User: What is the target, and where does this antibody Fv sit on it?
Target sequence: MAQFDVYATTYPDAPFVVQVQSDLLNILATRVVIPLKLATDKQPLDRLHPMLDIQGQTYVLHTAETATVMASVLKTPVASLAPTHRQTILDAVDFLLHGF
Starting Fv: VH: EVQLLESGPELVRLGASVKVSCKASGYTFTYFDMYWVKQSHGKSLEWIGYINPGNGDTSYNQKFKGKATLTVDKSSSTAFMHLNSLTSEDSAVYYCARIGQITPTGTLPFYWGQGTSVTVSS VL: DIVMTQAAPSVPVTPGESVSISCRSSKSMPSNPRLIRLYWFLQRPGQSPQLLIYRASNRASGVPDRFSGSGSGTAFTLRISKVEAEDVGVYYCMQGQELPRTFGGGTKLDVK

The predicted pose of the binder on its target:
């Protein structure tokens, strides 16, 4: 389990989450996650909710729906956004928290 | 360097089964879907399906349901395709391919295995 | 299933000339270019396919700029300017919009 690992969910409207908690905090029982929802033609571009390409599909990072889950709910990761979208995700989280 | 090394050529009899392997190296095996593609001699490419090595999820082209079964071994970073009840129509070259990924600054490319020739003889 | 059609099974070409290869889809691709999952592959004789174009118009890394892609809706084109002898092979379009993924029938470029 590593920062920016992607996990499948059972929810149809949010088929994946990305775990964004620092690896230095892996002793905690909980993990911070952000939902990934399939992009549509009507999706506006914005810095808070950027579009991310994952394995041949385009998803929107719903940073405003950031949540905490128990680490045990996160099974085997199915992708990683670390090599490809690390800075885009960090910028979205910074914008959520600081507004700039 | 990313590499996909497929198993060697197979000569098999009608009605038998074959298992093609695809050993991945140079990347984290569980982070990328693996495609399987068929190419019959003188014909186009046909997408068989994919497997996600992380959780084992699969999707198959309807034409290959019941014919092909996709599996992985995470410990050896190897993907497998099992073909059953072989007929002459199954004679083809079979590719594994790791999906590419688009990034803010470019792409992670598609990588293809070298292909495995399967010949079904009567 | 989305059917991908390449109407020309082969095109002869002389080195230095330009050529266009067409691909049509049975369903319209998204209007937003970032959502289009239309790929072009080249398979040279005796080799595995290699990616040339993604998202209909973006060159993959290491692909010469004489290759370009265009199109929208149901009609897509691969253009090769100043064809070289090494461009010989079969060109395939593929859609990644829906499962199952589907390929066009291929267009052989016969470089003389």
């Amino acid at each position: 389990m590593a920062q920016f690992d992607v996990y499948a969910t059972t929810y149809p409207d949010a088929p994946f989450v990305v775990q964004v908690q620092s690896d230095l905090l892996n002793i905690l029982a909980t993990r911070v996650v952000i939902p990934l929802k399939l992009a549509t033609d009507k999706q506006p571009l914005d810095r808070l909710h950027p579009m991310l390409d994952i394995q041949g599909q385009t998803y929107v990072l719903h940073t405003a729906e950031t949540a905490t889950v128990m680490a045990s709910v996160l099974k085997t990761p199915v992708a990683s956004l670390a090599p490809t979208h690390r800075q885009t995700i960090l910028d979205a989280v910074d914008f959520l928290l600081h507004g700039f | 360097e990313v590499q996909l090394l497929e198993s060697g050529p197979e000569l098999v009899r009608l009605g038998a089964s074959v298992k093609v392997s695809c050993k991945a190296s140079g990347y984290t095996f569980t982070y990328f879907d693996m495609y399987w593609v068929k190419q019959s001699h003188g014909k186009s490419l046909e997408w068989i399906g994919y497997i996600n090595p992380g959780n084992g999820d699969t999707s198959y082209n309807q034409k290959f349901k019941g014919k092909a079964t996709l599996t992985v071994d995470k410990s050896s970073s190897t993907a497998f395709m099992h073909l059953n009840s072989l007929t002459s129509e199954d004679s083809a070259v079979y590719y594994c391919a790791r999906i590419g990924q688009i990034t803010p600054t470019g792409t992670l490319p598609f990588y293809w295995g070298q292909g495995t020739s399967v010949t079904v003889s009567s | 299933d989305i059917v991908m059609t390449q109407a020309a099974p082969s095109v002869p070409v002389t080195p230095g000339e330009s050529v266009s290869i067409s691909c049509r889809s049975s369903k319209s691709m998204p209007s937003n270019p970032r959502l289009i999952r239309l790929y072009w592959f080249l398979q040279r004789p005796g080799q595995s396919p290699q990616l040339l174009i993604y998202r209909a118009s973006n060159r993959a890394s290491g692909v010469p700029d004489r290759f370009s892609g265009s199109g929208s809706g149901t009609a897509f084109t691969l253009r090769i300017s100043k064809v070289e002898a090494e461009d010989v092979g079969v060109y395939y379009c593929m859609q990644g919009q829906e499962l199952p993924r589907t390929f066009g029938g291929g267009t052989k470029l016969d470089v003389k």

Advisor: The target is toxin CcdB from Hyphomicrobiaceae. The site spans its strand and loop residues from Asp53 to Thr58, with Asp5, Asp41, Met51 and the stretch from Pro77 to His85 around them. All structures and outcomes here are computed predictions, judged at the interface, rather than measurements. Numbering is sequential along each chain, and the baseline means the best design so far.

User: What does VH Tyr31Ser do?

Advisor: VH Tyr31 hydrogen-bonds to target Asp5 and lies against Asp5, Pro77, Ala79 and Ser80, while its backbone bonds to Gln55. The variant is far less likely to bind, by the model. No reliable pose emerges, probably because serine can neither cover that surface nor reach Asp5.

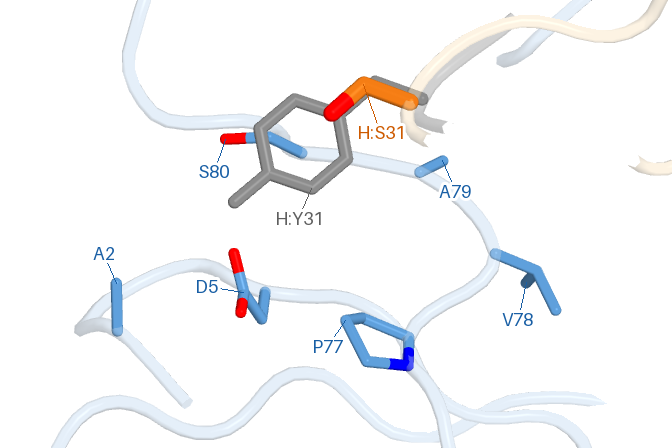
VH Tyr31Ser on the baseline pose near Asp5, Pro77, Ala79 and Ser80, with the old side chain gray, the new one orange and target residues blue. Dashes in these pictures mark polar contacts in a single prediction; the discussion ignores those that don't recur across predictions.

User: What about VL Leu35Gln, Arg37Ser and Gln97Tyr together?

Advisor: Leu35 rests on target Asp41 and Thr58, and Gln97 grazes Gln57. Arg37 forms a salt bridge with Asp53 and hydrogen-bonds to Thr58 and the Gly56 and Gln57 backbone. Predicted binding becomes much less likely, with no dependable placement. Losing the arginine's network is a plausible cause, though the mutations cannot be separated.

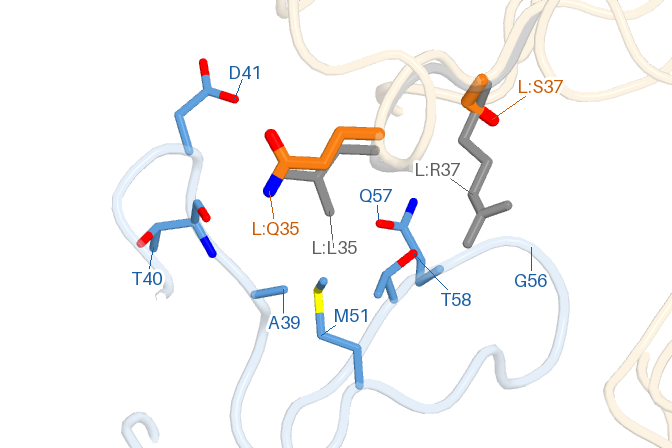
VL Arg37Ser and Leu35Gln on the baseline pose, near target Asp41, Gly56, Gln57 and Thr58.

User: And VH Asp33Asn, Asn52Thr and Gln101Asp?

Advisor: Asp33 touches target Gln55 and bonds to it through its own backbone. Asn52 hydrogen-bonds to the Val78 backbone, and Gln101 to the Asp53 backbone while touching Thr84. This variant is more likely to bind, by the model, and becomes the baseline.

Asn33 keeps just the backbone bond, Thr52 just leans on Val78, and Asp101 hydrogen-bonds to Thr84 and the Gln55 backbone. VL Arg34 gains a salt bridge to Asp53, while VH Pro104 and Leu108 lose contact with His85 and Thr84, respectively. The new polar links may outweigh the losses, but no mutation can be credited alone.

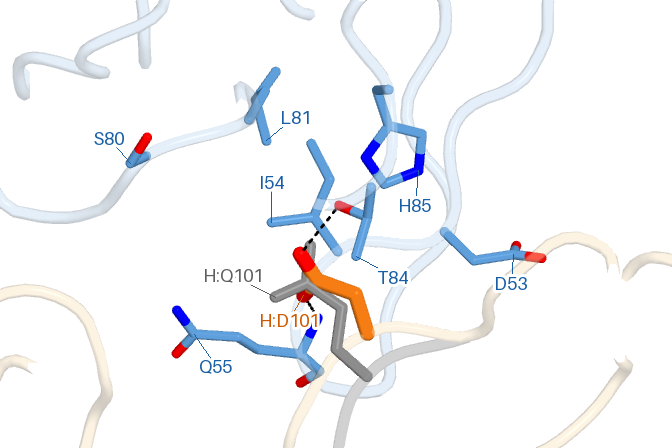
VH Gln101Asp among target Asp53, Gln55, Thr84 and His85.

User: How does VL Arg34Tyr fare?

Advisor: Arg34 pairs with target Asp53, lies against Met51 and bonds to its backbone. The model rates the variant less likely to bind. Tyrosine touches Leu45 and Met51 and makes a backbone bond to Thr58, but the salt bridge goes, as do the bonds from VL Ser31 and Asn32 to Asp41. The added packing apparently cannot replace them.

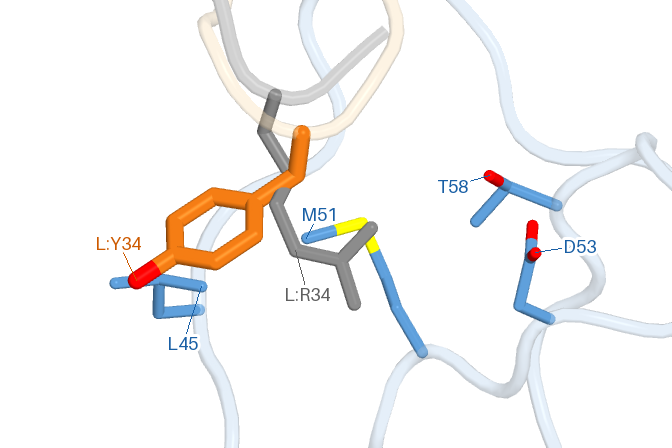
VL Arg34Tyr with target Leu45, Met51, Asp53 and Thr58.

User: What happens with VH Phe32Tyr?

Advisor: Phe32 sits against target Gln55. The modelled chance of binding is about the same, so the baseline stays. Tyrosine keeps that contact, and VL Leu35 picks up Asp41. The ring seems to do the work, with little use for the hydroxyl.

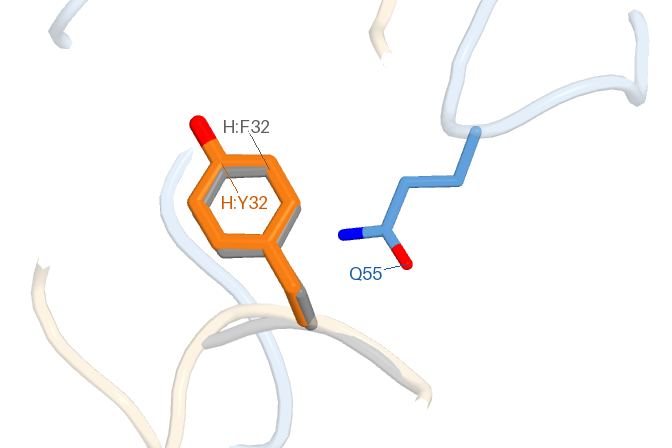
VH Phe32Tyr beside target Gln55.

User: Suppose VH Tyr31Met comes with VL Pro30Ile and Arg34Met?

Advisor: Tyr31 covers the target patch by Asp5 and Pro77, Pro30 brushes Asp41, and Arg34 holds Met51 and Asp53. By the model, this combination is far less likely to bind. Its pose is uncertain. Methionine supplies neither the tyrosine's ring and hydroxyl nor the arginine's charge, and either loss could matter.

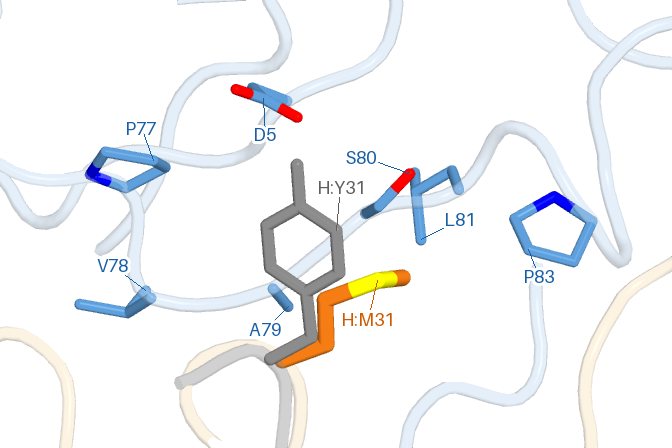
VH Tyr31Met on the baseline pose, near target Asp5, Pro77, Ala79 and Ser80.

User: What of VH Gly54Asp and Gly100Leu with VL Ser31Asp?

Advisor: Gly54 skims target Thr76 and Pro77, and Gly100 skims Gln55 and Gly56. Ser31 hydrogen-bonds to Asp41 through side chain and backbone. Binding is much less likely in the prediction, which settles on no clear pose. Asp31 might repel Asp41, and side chains replacing the glycines might crowd the interface.

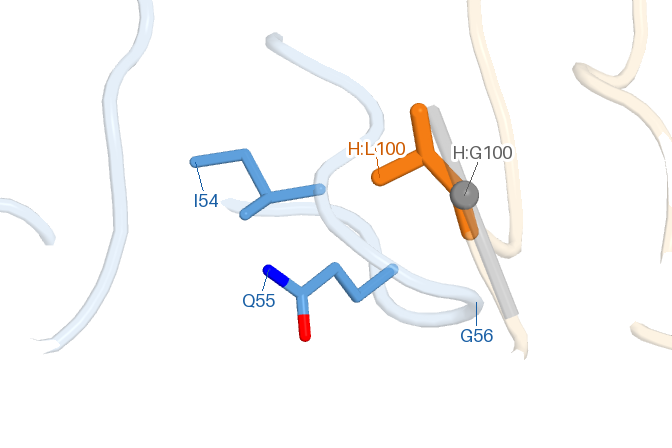
VH Gly100Leu on the baseline pose, by target Ile54, Gln55 and Gly56.

User: And VH Asp101Phe alone?

Advisor: Asp101 bonds to target Thr84 and the Gln55 backbone. The mutation leaves the Fv far less likely to bind, by the model. Phenylalanine merely rests on Gln55, while VL Arg34 loses its salt bridge to Asp53 and VL Leu35 leaves Thr40. This spot appears to need hydrogen bonding more than bulk.

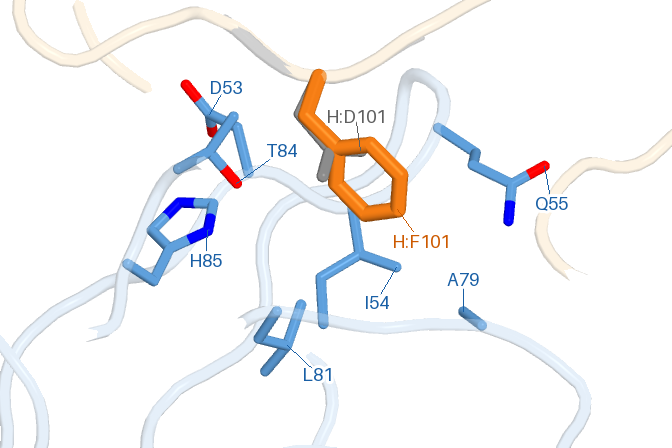
VH Asp101Phe among target Asp53, Gln55, Leu81 and Thr84.

User: How about VH Asn33Val with VL Ser31Gly and Gly96Glu?

Advisor: Asn33 makes a backbone bond to target Gln55, Ser31 bonds to Asp41, and Gly96 lightly touches Gly56 and Gln57. The variant comes out less likely to bind in the model. Val33 only packs against Gln55, Gly31 keeps only the backbone bond to Asp41, and Glu96 grazes Gly56. VH Tyr31 and Asp101 also lose their bonds to Gln55, so a thinner polar network is a reasonable explanation.

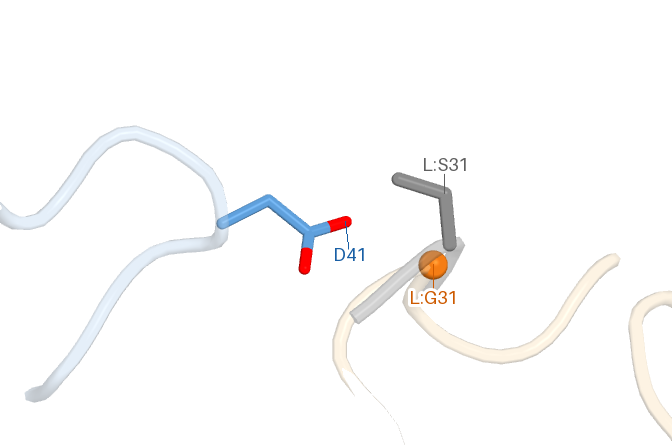
VL Ser31Gly beside target Asp41.

User: What does VH Phe32Glu do?

Advisor: It replaces the ring lying on target Gln55. The model finds binding less likely. Glutamate hardly reaches Gln55 or Val78, suggesting lost packing, and its charge may sit poorly on a site with several aspartates.

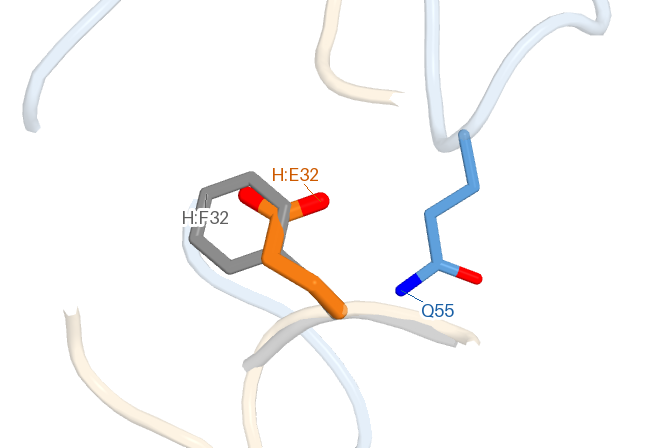
VH Phe32Glu beside target Gln55.

User: And VH Asn33Tyr?

Advisor: Asn33 meets target Gln55 through a backbone bond. With tyrosine, the predicted likelihood of binding falls. That bond survives, the ring adds packing on Gln55, and VH Pro104 touches Thr84, so the contacts do not explain the decline.

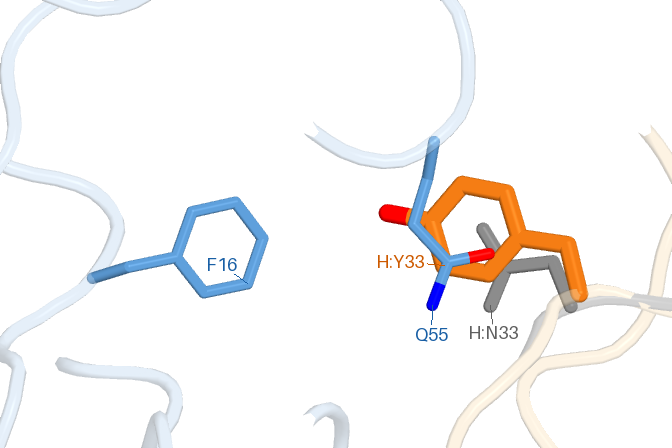
VH Asn33Tyr with target Phe16 and Gln55.

User: What about VH Tyr35Glu with VL Pro30Asn and Ser31Asn?

Advisor: Tyr35 just reaches target Gln55, Pro30 just reaches Asp41, and Ser31 hydrogen-bonds to Asp41. This set is much less likely to bind, by the model, and yields no trustworthy pose. The VL mutations may reshape the loop facing Asp41, though Glu35 could equally be responsible.

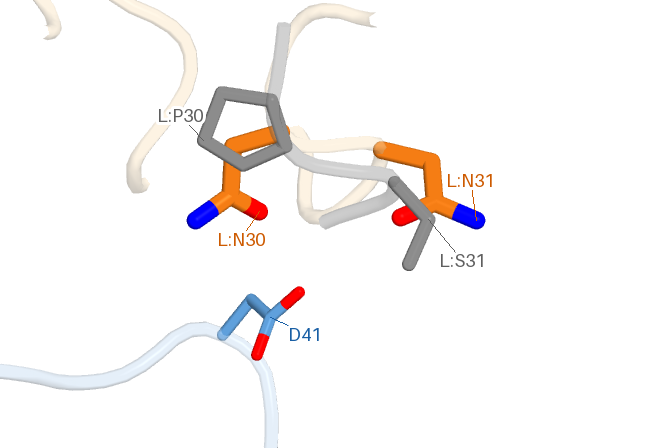
VL Ser31Asn and Pro30Asn near target Asp41.

User: How does VH Phe32Leu compare?

Advisor: The phenylalanine again starts against target Gln55. Leucine makes binding less likely, according to the model. It still touches Gln55, so the contacts give no clear reason. Taken with the tyrosine and glutamate variants, this suggests a flat aromatic ring matters beyond hydrophobicity.

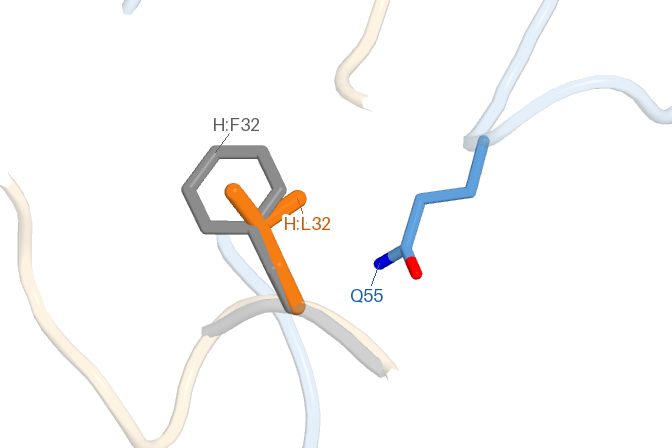
VH Phe32Leu beside target Gln55.

User: And VL Pro30Lys, Ser31Arg and Arg37Tyr?

Advisor: Pro30 and Ser31 face target Asp41, while Arg37 pairs with Asp53, bonds to Thr58 and lies along Gly56 and Gln57. The model judges the variant far less likely to bind and cannot place it with confidence. Positive charge near Asp41 may not compensate for removing Arg37, or the long side chains may themselves disturb the loop.

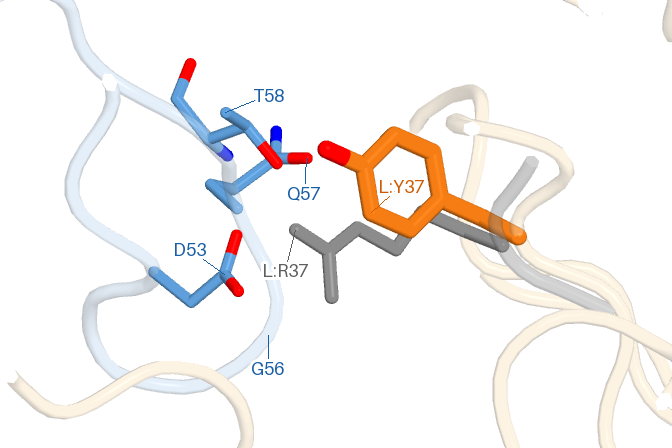
VL Arg37Tyr on the baseline pose, near target Asp53, Gly56, Gln57 and Thr58.

User: What happens with VH Tyr31Lys, Ile99Asn and Asp101Thr?

Advisor: All three original residues engage target Gln55, with Tyr31 also bonding to Asp5 and Asp101 to Thr84. The computed chance of binding drops sharply, and no firm pose remains. Losing Tyr31 could suffice, as the serine variant suggests, but the other mutations may contribute.

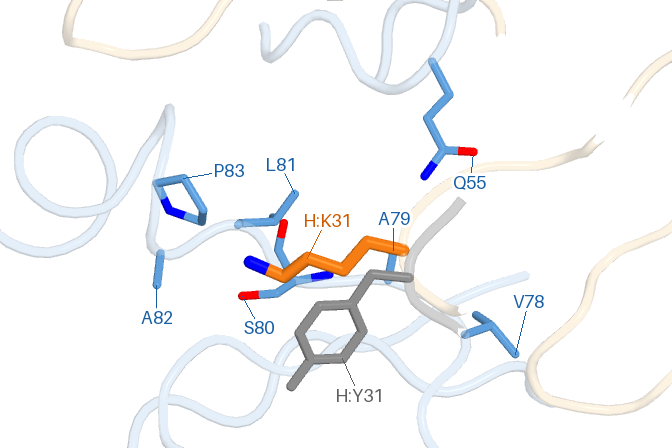
VH Tyr31Lys on the baseline pose, near target Gln55, Ala79 and Ser80.

User: What does VL Gly96Ser do?

Advisor: Gly96 lightly touches target Gly56 and Gln57. The variant is more likely to bind, by the model, and becomes the baseline. Serine makes the same faint contacts, so they do not account for the gain. It might steady the loop by limiting backbone flexibility.

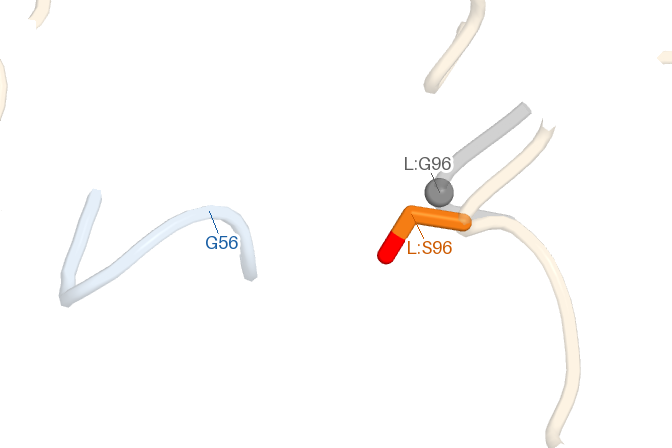
VL Gly96Ser beside target Gly56.

User: Which design is best overall?

Advisor: The one carrying VH Asp33Asn, Asn52Thr and Gln101Asp with VL Gly96Ser. By the model, it is far more likely to bind than the starting Fv, and its interface is predicted with confidence.
Final Fv: VH: EVQLLESGPELVRLGASVKVSCKASGYTFTYFNMYWVKQSHGKSLEWIGYITPGNGDTSYNQKFKGKATLTVDKSSSTAFMHLNSLTSEDSAVYYCARIGDITPTGTLPFYWGQGTSVTVSS VL: DIVMTQAAPSVPVTPGESVSISCRSSKSMPSNPRLIRLYWFLQRPGQSPQLLIYRASNRASGVPDRFSGSGSGTAFTLRISKVEAEDVGVYYCMQSQELPRTFGGGTKLDVK

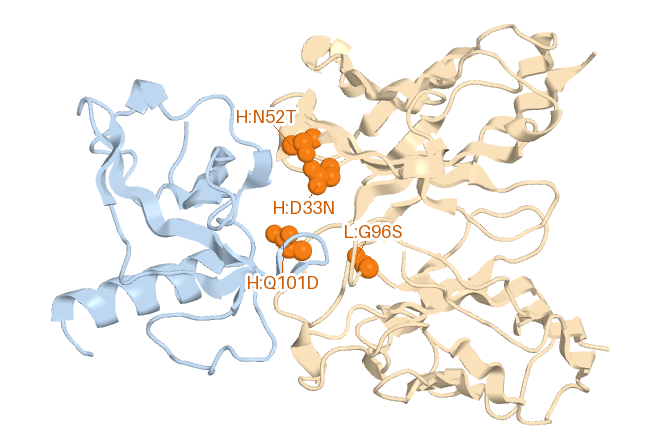
The whole final complex, with the target pale blue, the Fv pale orange and side chains that differ from the start as orange spheres.

User: What does this target want from a binder?

Advisor: The predictions favor positive charge around target Asp53, supplied by VL Arg34, Arg37 and Arg55. They favor tyrosine at VH 31, covering Pro77 to Ser80 and bonding to Asp5, and an aromatic ring at VH 32 against Gln55. A short polar side chain suits VH 101, where aspartate links Gln55 and Thr84. Serine suits VL 96 and appears to suit VL 31, facing Asp41, although that position only changes alongside others. VH Asn33 and Thr52 are supported only as part of their group.

The predictions argue against shrinking VH Tyr31, removing the ring at VH 32, putting bulky aromatics at VH 33 or 101, and trading the arginines near Asp53 for neutral residues. Here, extra packing does not appear to make up for lost hydrogen bonds and salt bridges.